Client: This site mixes exposed strand backbone, hydrophobic side chains and several lysines, so a binder has hydrogen bonding, packing and charge to satisfy at once. The target is a DUF6883 domain-containing protein from Dolichospermum.

Its sequence is: YISVMTIPSNLVIQDAKITKYLLVYQPKSDKSGYLALAGYNLYNWEILKSDIIKAVEGSEIADVTPTGYGTQFTVKNQWHGPNGRLLRVITIWQQGQ

The starting minibinder, 78 residues long, is: MLSKLSKATQARFSEKELKLLDKWYDKFESGEIFSEKEQEEVEDFFSKKGVNDFEEALAVVGSFSNNDFYLGPLLENQ

Predicted structure:
């Protein structure tokens, strides 16, 4: 692989990652407050799932990190959330084995 | 036993380790919340090979089931 590679289309976000972690207050590394500023909540969680996948599919890979459990790919994106606010996010994806 | 994990993955781990992986996978898929202690246990299991964050570790667990790409950390960029 090389730095100009793009993210493939077989991306998975587990529903529980969104509904039980990303959009739920966490005492450490909370994401729910940040995502709420852009208009995401548990009532529209499916929109968050769709928006992440849409933004990431076909994106240029910003970084490739090998680990003892496989390769991780870093992608940087920005998009407007449901309330029109600009979100700037980094997502890191674990390659399937 | 662990029908969710690939055969290649099952060969990499001891029976005790496979039981832990299955427990964590099932807990996450069912939507149960990991306590701070449980998050540390997951992180410690994977840290030996360069996976040090809870979100990374859960993505690794998911990746053991098939060839798809699993979301790990989502971070604010600035």
């Amino acid at each position: 692989y090389i730095s100009v590679m793009t993210i493939p289309s077989n991306l998975v976000i587990q529903d529980a990652k969104i509904t039980k972690y990303l959009l739920v207050y966490q005492p450490k590394s909370d994401k729910s407050g940040y995502l709420a500023l852009a208009g995401y909540n548990l009532y529209n969680w499916e929109i968050l799932k769709s928006d992440i996948i849409k933004a990431v599919e076909g994106s240029e890979i910003a970084d490739v990190t090998p680990t003892g459990y496989g390769t991780q790919f870093t992608v940087k994106n920005q998009w407007h959330g449901p309330n029109g606010r600009l979100l700037r996010v980094i997502t890191i994806w674990q390659q399937g084995q | 036993m662990l029908s969710k994990l690939s055969k290649a993955t099952q060969a990499r781990f001891s029976e005790k380790e496979l039981k832990l992986l299955d427990k964590w996978y099932d807990k996450f898929e069912s939507g149960e919340i990991f306590s701070e202690k449980e998050q540390e246990e997951v992180e410690d299991f994977f840290s030996k090979k360069g996976v040090n964050d809870f979100e990374e570790a859960l993505a690794v667990v998911g990746s053991f089931s098939n060839n798809d790409f699993y979301l790990g950390p989502l971070l604010e960029n600035q």

Consultant: All structures and effects on binding here are a model's predictions, with no experiment behind them. The binder's strand, Tyr70 to Arg or Glu at position 76 aside, is best read with its flanking loops: together they pair with target backbone at Asn10, Val12 and the stretch from Arg88 to Gln97. The binder's helices cover target Lys17, Tyr21 and Tyr69. Each candidate mutates the template, meaning the best binder so far, and is compared with it.

Client: What does V60I+D68V do, in helix 4 and the following loop?

Consultant: It is predicted to be very harmful. Binder Val60 rests against target Tyr69 and Gln94, while binder Asp68 hydrogen-bonds to target Asn10. Isoleucine adds bulk and valine removes a polar group, but the candidate has no reliable pose to show which matters.

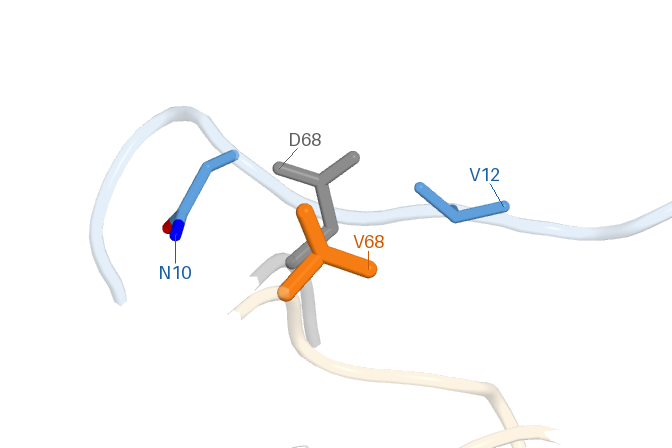
D68V beside target Asn10 and Val12, with the old side chain gray, the new one orange and target residues blue. Throughout, dashed lines are the polar contacts of just the one model drawn; the discussion ignores those that don't recur across predictions.

Client: And V60S+L75K, which also changes the strand?

Consultant: This pair is predicted to be strongly harmful, and its placement is uncertain. Serine may weaken the packing that Val60 supplies. Binder Leu75 pairs with target Ile90 through its backbone, which lysine could also do in principle, so the blame stays unassigned.

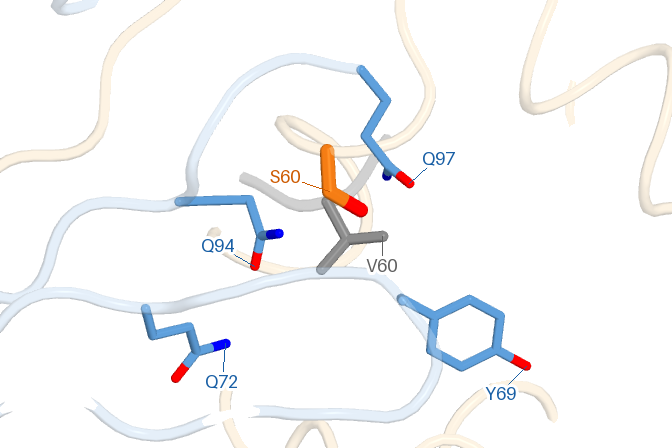
V60S overlaid on the template's pose, near target Tyr69 and Gln94.

Client: What about L71Y alone, in the strand?

Consultant: It is predicted to be harmful. Binder Leu71 nestles among target Ile13, Lys17, Thr91 and Trp93. A larger ring bearing a hydroxyl may fit poorly in that mostly nonpolar pocket, though no dependable pose confirms this.

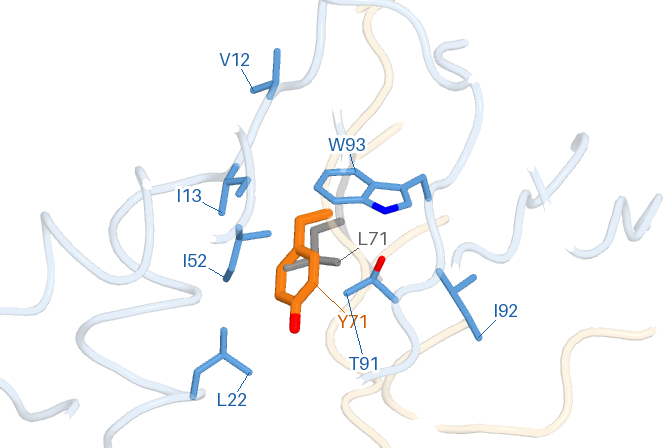
L71Y among target Ile13, Leu22, Thr91 and Trp93.

Client: How does K49H+A59S fare, in helices 3 and 4?

Consultant: The prediction is that it is very harmful. Binder Lys49 bonds to the backbone of target Gly68 and leans on target Tyr69, whereas binder Ala59 only grazes target Gln94. The new contacts are unresolved, and either mutation could be responsible.

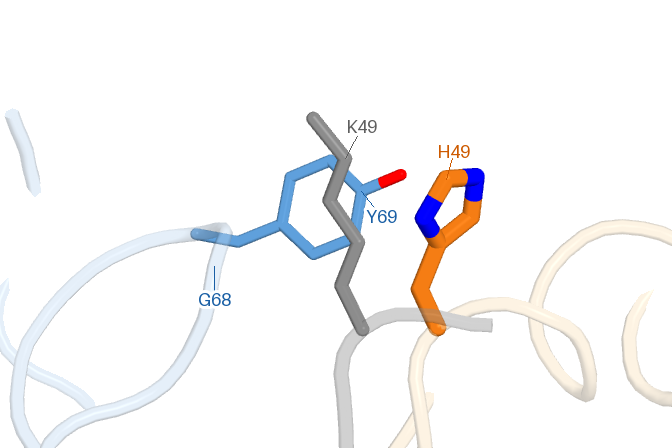
K49H beside target Gly68 and Tyr69.

Client: Take Q39K+G50A, in helix 3 and the loop after it.

Consultant: That is predicted to be severely harmful, leaving no convincing bound arrangement. Binder Gln39 and Gly50 merely brush target Gln26 and Thr67, respectively, so contacts explain little. The loop might need glycine's backbone freedom.

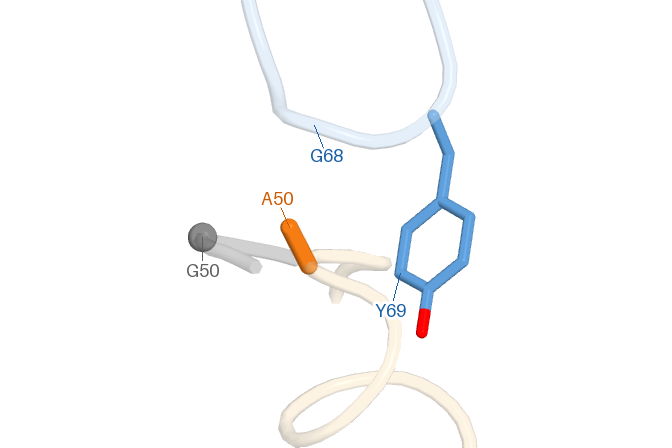
G50A overlaid on the template's pose, near target Gly68 and Tyr69.

Client: What happens with L75E in the strand?

Consultant: On its own it is predicted to be very harmful. Leu75's pairing with target Ile90 gives way to an uncertain pose. Both candidates with a charge here fare badly, suggesting that a nonpolar side chain supports this backbone pairing.

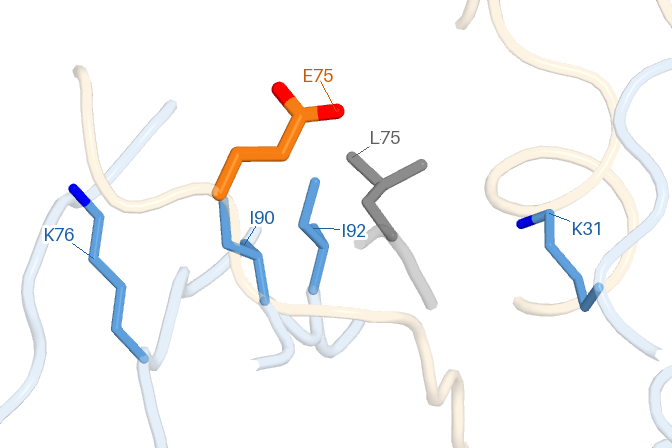
L75E overlaid on the template's pose, near target Lys31, Lys76, Ile90 and Ile92.

Client: And E29D+A59S, in helices 2 and 4?

Consultant: A strongly harmful effect is predicted, with no trustworthy placement. Binder Glu29 hydrogen-bonds to target Gln14, which the shorter aspartate may not reach. However, A59S appears in an earlier losing pair and could also contribute.

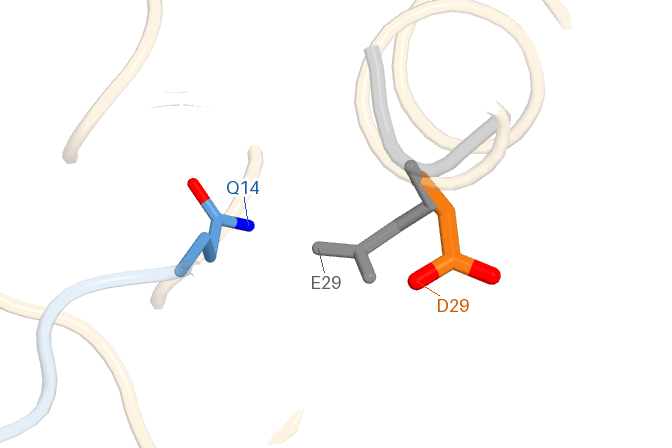
E29D overlaid on the template's pose, beside target Gln14.

Client: What of R12M+A59M, in helices 1 and 4?

Consultant: Together they are predicted to be very harmful. Binder Arg12 hydrogen-bonds to target Gln97 and the backbone of target Gly68, and methionine's side chain cannot donate such bonds. Crowding at binder position 59 is also possible, but the pose is too uncertain to tell.

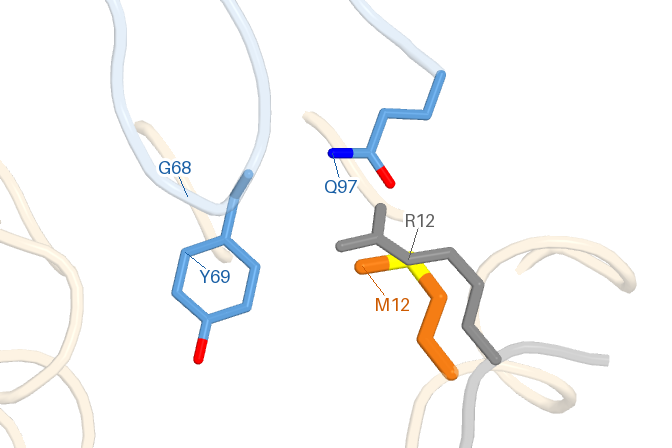
R12M near target Gly68, Tyr69 and Gln97.

Client: Suppose helix 3 takes E36Y+Q39N.

Consultant: That candidate is predicted to be highly harmful and cannot be placed reliably. The original residues only skim the target loop from Gln26 to Lys28, so their contacts do not account for so large a loss.

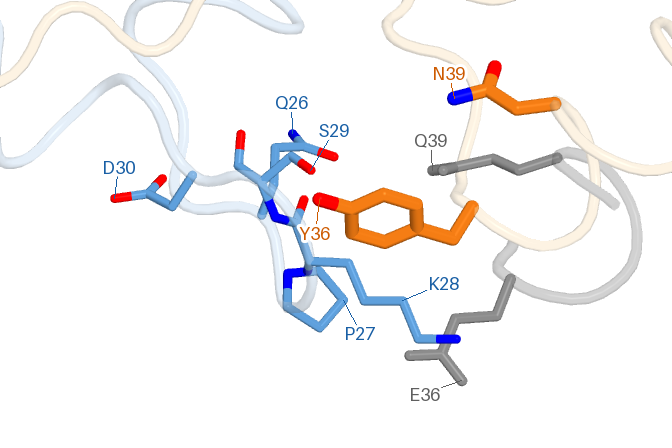
E36Y+Q39N overlaid on the template's pose, near target Gln26, Pro27 and Lys28.

Client: What does K49N do in that same helix?

Consultant: It is predicted to be helpful, and this candidate becomes the template. Binder Asn49 keeps the backbone bond to target Gly68 and the packing against target Gly68 and Tyr69, and adds a hydrogen bond to that tyrosine. The short amide's extra bond plausibly outweighs the packing lost between binder Glu56 and target Gln72.

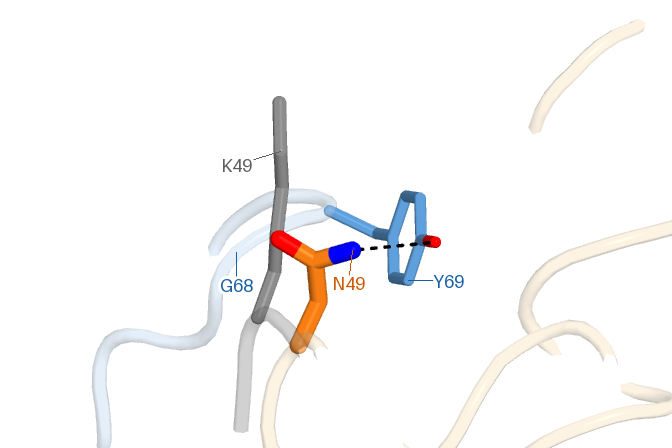
K49N beside target Gly68 and Tyr69.

Client: How about E56S+F69I, in helix 4 and the loop before the strand?

Consultant: The pair is predicted to be helpful, and both are carried forward. Binder Ile69 retains phenylalanine's contacts, including target Pro8, Leu11 and Phe73, and also reaches target Trp93. Binder Ser56, like the glutamate, hardly meets target Gln72. Elsewhere, binder Ala59 settles against target Gln94, while binder Ser63 and Phe64 release target Gln97. The branched isoleucine may fit better, but neither mutation is tested alone.

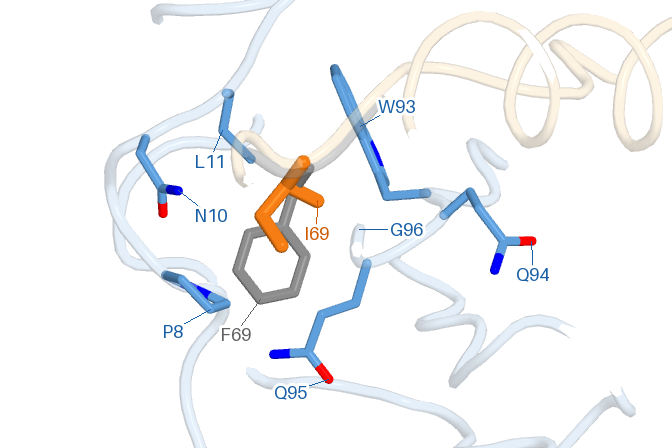
F69I among target Pro8, Leu11, Trp93 and Gln95.

Client: And L58I, in helix 4?

Consultant: This mutation is predicted to be harmful. Binder Leu58 has only a glancing contact with target Gln14, and isoleucine has no lasting one. Contacts say little here; branching close to the backbone may suit the helix less well.

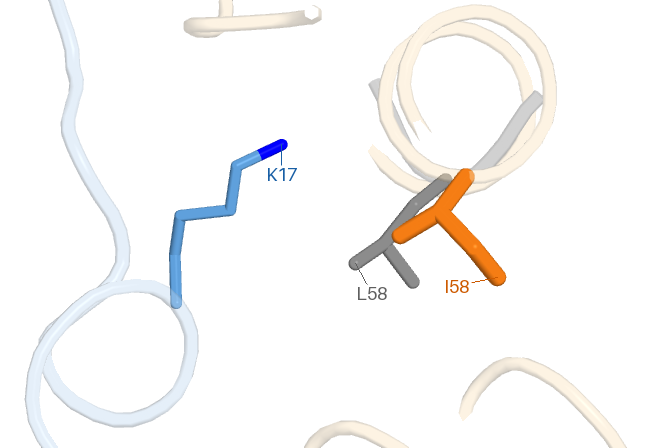
L58I near target Lys17.

Client: What comes of L71H in the strand?

Consultant: Histidine is predicted to be very harmful there. It still meets target Lys17, Thr91 and Trp93 and adds Leu22, but loses target Ile13 and the backbone bond to target Val12. Binder Ile69 also loses its backbone bond to target Asn10. The polar ring seems to unsettle the neighboring pairing.

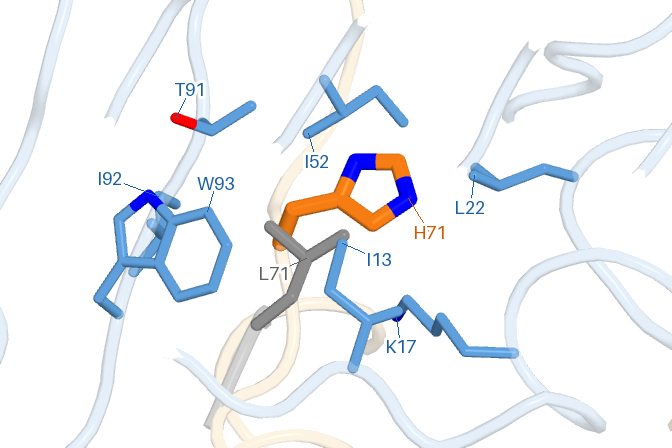
L71H among target Ile13, Lys17, Leu22 and Trp93.

Client: Consider F54R+P73E, in helix 4 and the strand.

Consultant: The combination is predicted to be harmful. Binder Arg54 gives up phenylalanine's packing against target Tyr21. Binder Glu73 keeps proline's contacts with target Ile92 and gains a hydrogen bond to Tyr21 and a salt bridge to target Lys31, but binder Glu55 loses its own bridge to that lysine. The new bridge may simply replace an existing one.

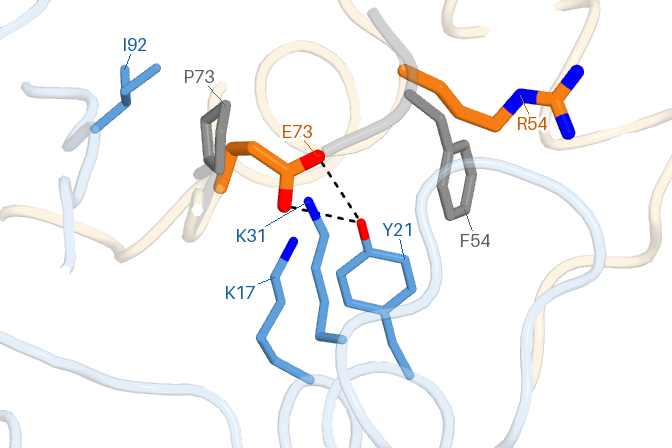
F54R+P73E near target Lys17, Tyr21, Lys31 and Ile92.

Client: What about Q39R+E76R, in helix 3 and the strand?

Consultant: These are predicted to be helpful, and both join the template. Binder Arg39 trades a hydrogen bond to target Gln26 for light contact with target Tyr21, Gln26 and Lys28, while binder Arg76 lies against target Tyr34 as glutamate does. Binder Ile33 gains target Pro27, and binder Glu55 hydrogen-bonds to Tyr21 as binder Phe54 leaves it. The benefit may be indirect, and neither arginine can be singled out.

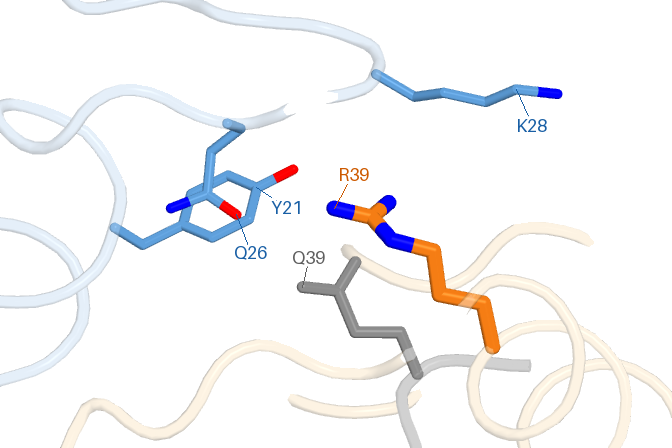
Q39R near target Tyr21, Gln26 and Lys28.

Client: And V51E+L71K, in the loop after helix 3 and the strand?

Consultant: They are predicted to be severely harmful, with no credible pose. Binder Val51 sits against target Thr67 and Tyr69, and binder Leu71 fills the pocket by target Ile13 and Trp93. Burying a charge is probably costly at either spot.

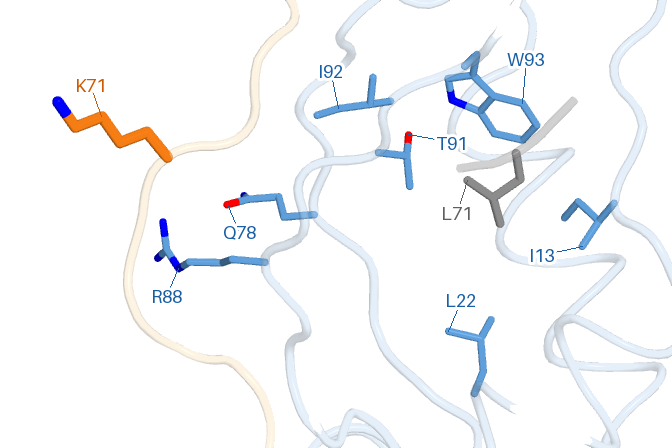
L71K overlaid on the template's pose, among target Ile13, Leu22, Thr91 and Trp93.

Client: How does D68G fare, in the loop before the strand?

Consultant: It is predicted to be helpful and is kept. Binder Asp68 touches target Val12 and pairs with the backbone of target Gly96, whereas glycine only brushes them. Meanwhile, binder Glu55 gains a salt bridge to target Lys17. A more flexible loop may let the binder settle better, which would also fit the poor result of the pair that puts valine here.

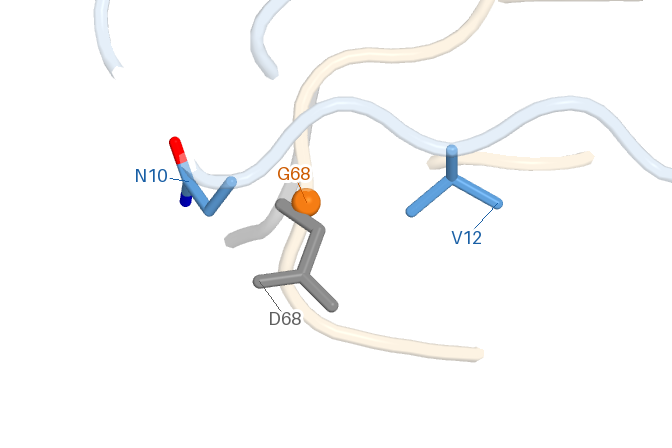
D68G beside target Asn10 and Val12.

Client: What does L71F do in the strand?

Consultant: Phenylalanine is predicted to be very harmful. It keeps leucine's contacts and adds packing with target Leu22 and a backbone bond to target Lys17. Yet binder Glu55 and Gly72 lose their bonds to that lysine, and binder Pro73 loses its pairing with target Ile92. The ring apparently fits at its neighbors' expense.

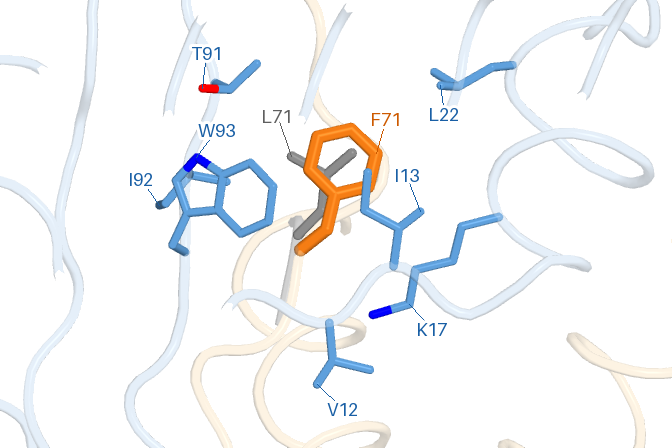
L71F among target Ile13, Lys17, Leu22, Ile92 and Trp93.

Client: Which design is best overall?

Consultant: The one carrying Q39R+K49N+E56S+D68G+F69I+E76R, which is predicted to be far better than the start and has a confidently modelled interface.

Its sequence is: MLSKLSKATQARFSEKELKLLDKWYDKFESGEIFSEKEREEVEDFFSKNGVNDFESALAVVGSFSNNGIYLGPLLRNQ

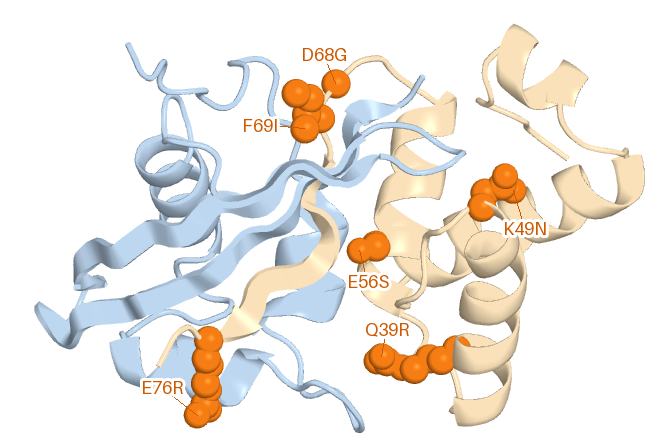
The final complex, with the target pale blue, the binder pale orange and side chains that differ from the start as orange spheres.

Client: So what does this target want from a binder?

Consultant: The predictions favor an extended segment, binder residues 69 to 77, paired with the backbone of target Asn10, Val12, Arg88, Ile90, Ile92 and Gln94. Aliphatic side chains anchor it: binder Ile69, Leu71 and Leu74 fill nonpolar patches, and Leu75 appears to support the pairing.

Around target Tyr69, they favor nonpolar packing from binder Phe46, Val51, Val60 and Phe64, with a short amide at 49 and Arg12 bonding to the adjacent target backbone. Binder Glu55 supplies the acid for target Lys17 and Lys31, and glycine suits binder position 68. Binder Ser56, Ile69, Arg39 and Arg76 are supported only as members of pairs.

The predictions argue against rings at binder position 71, glutamate at 75 and isoleucine at 58. Less certainly, they discourage charges in the nonpolar patches and a second acid competing for target Lys31. They favor new contacts that leave the strand's backbone pairing intact.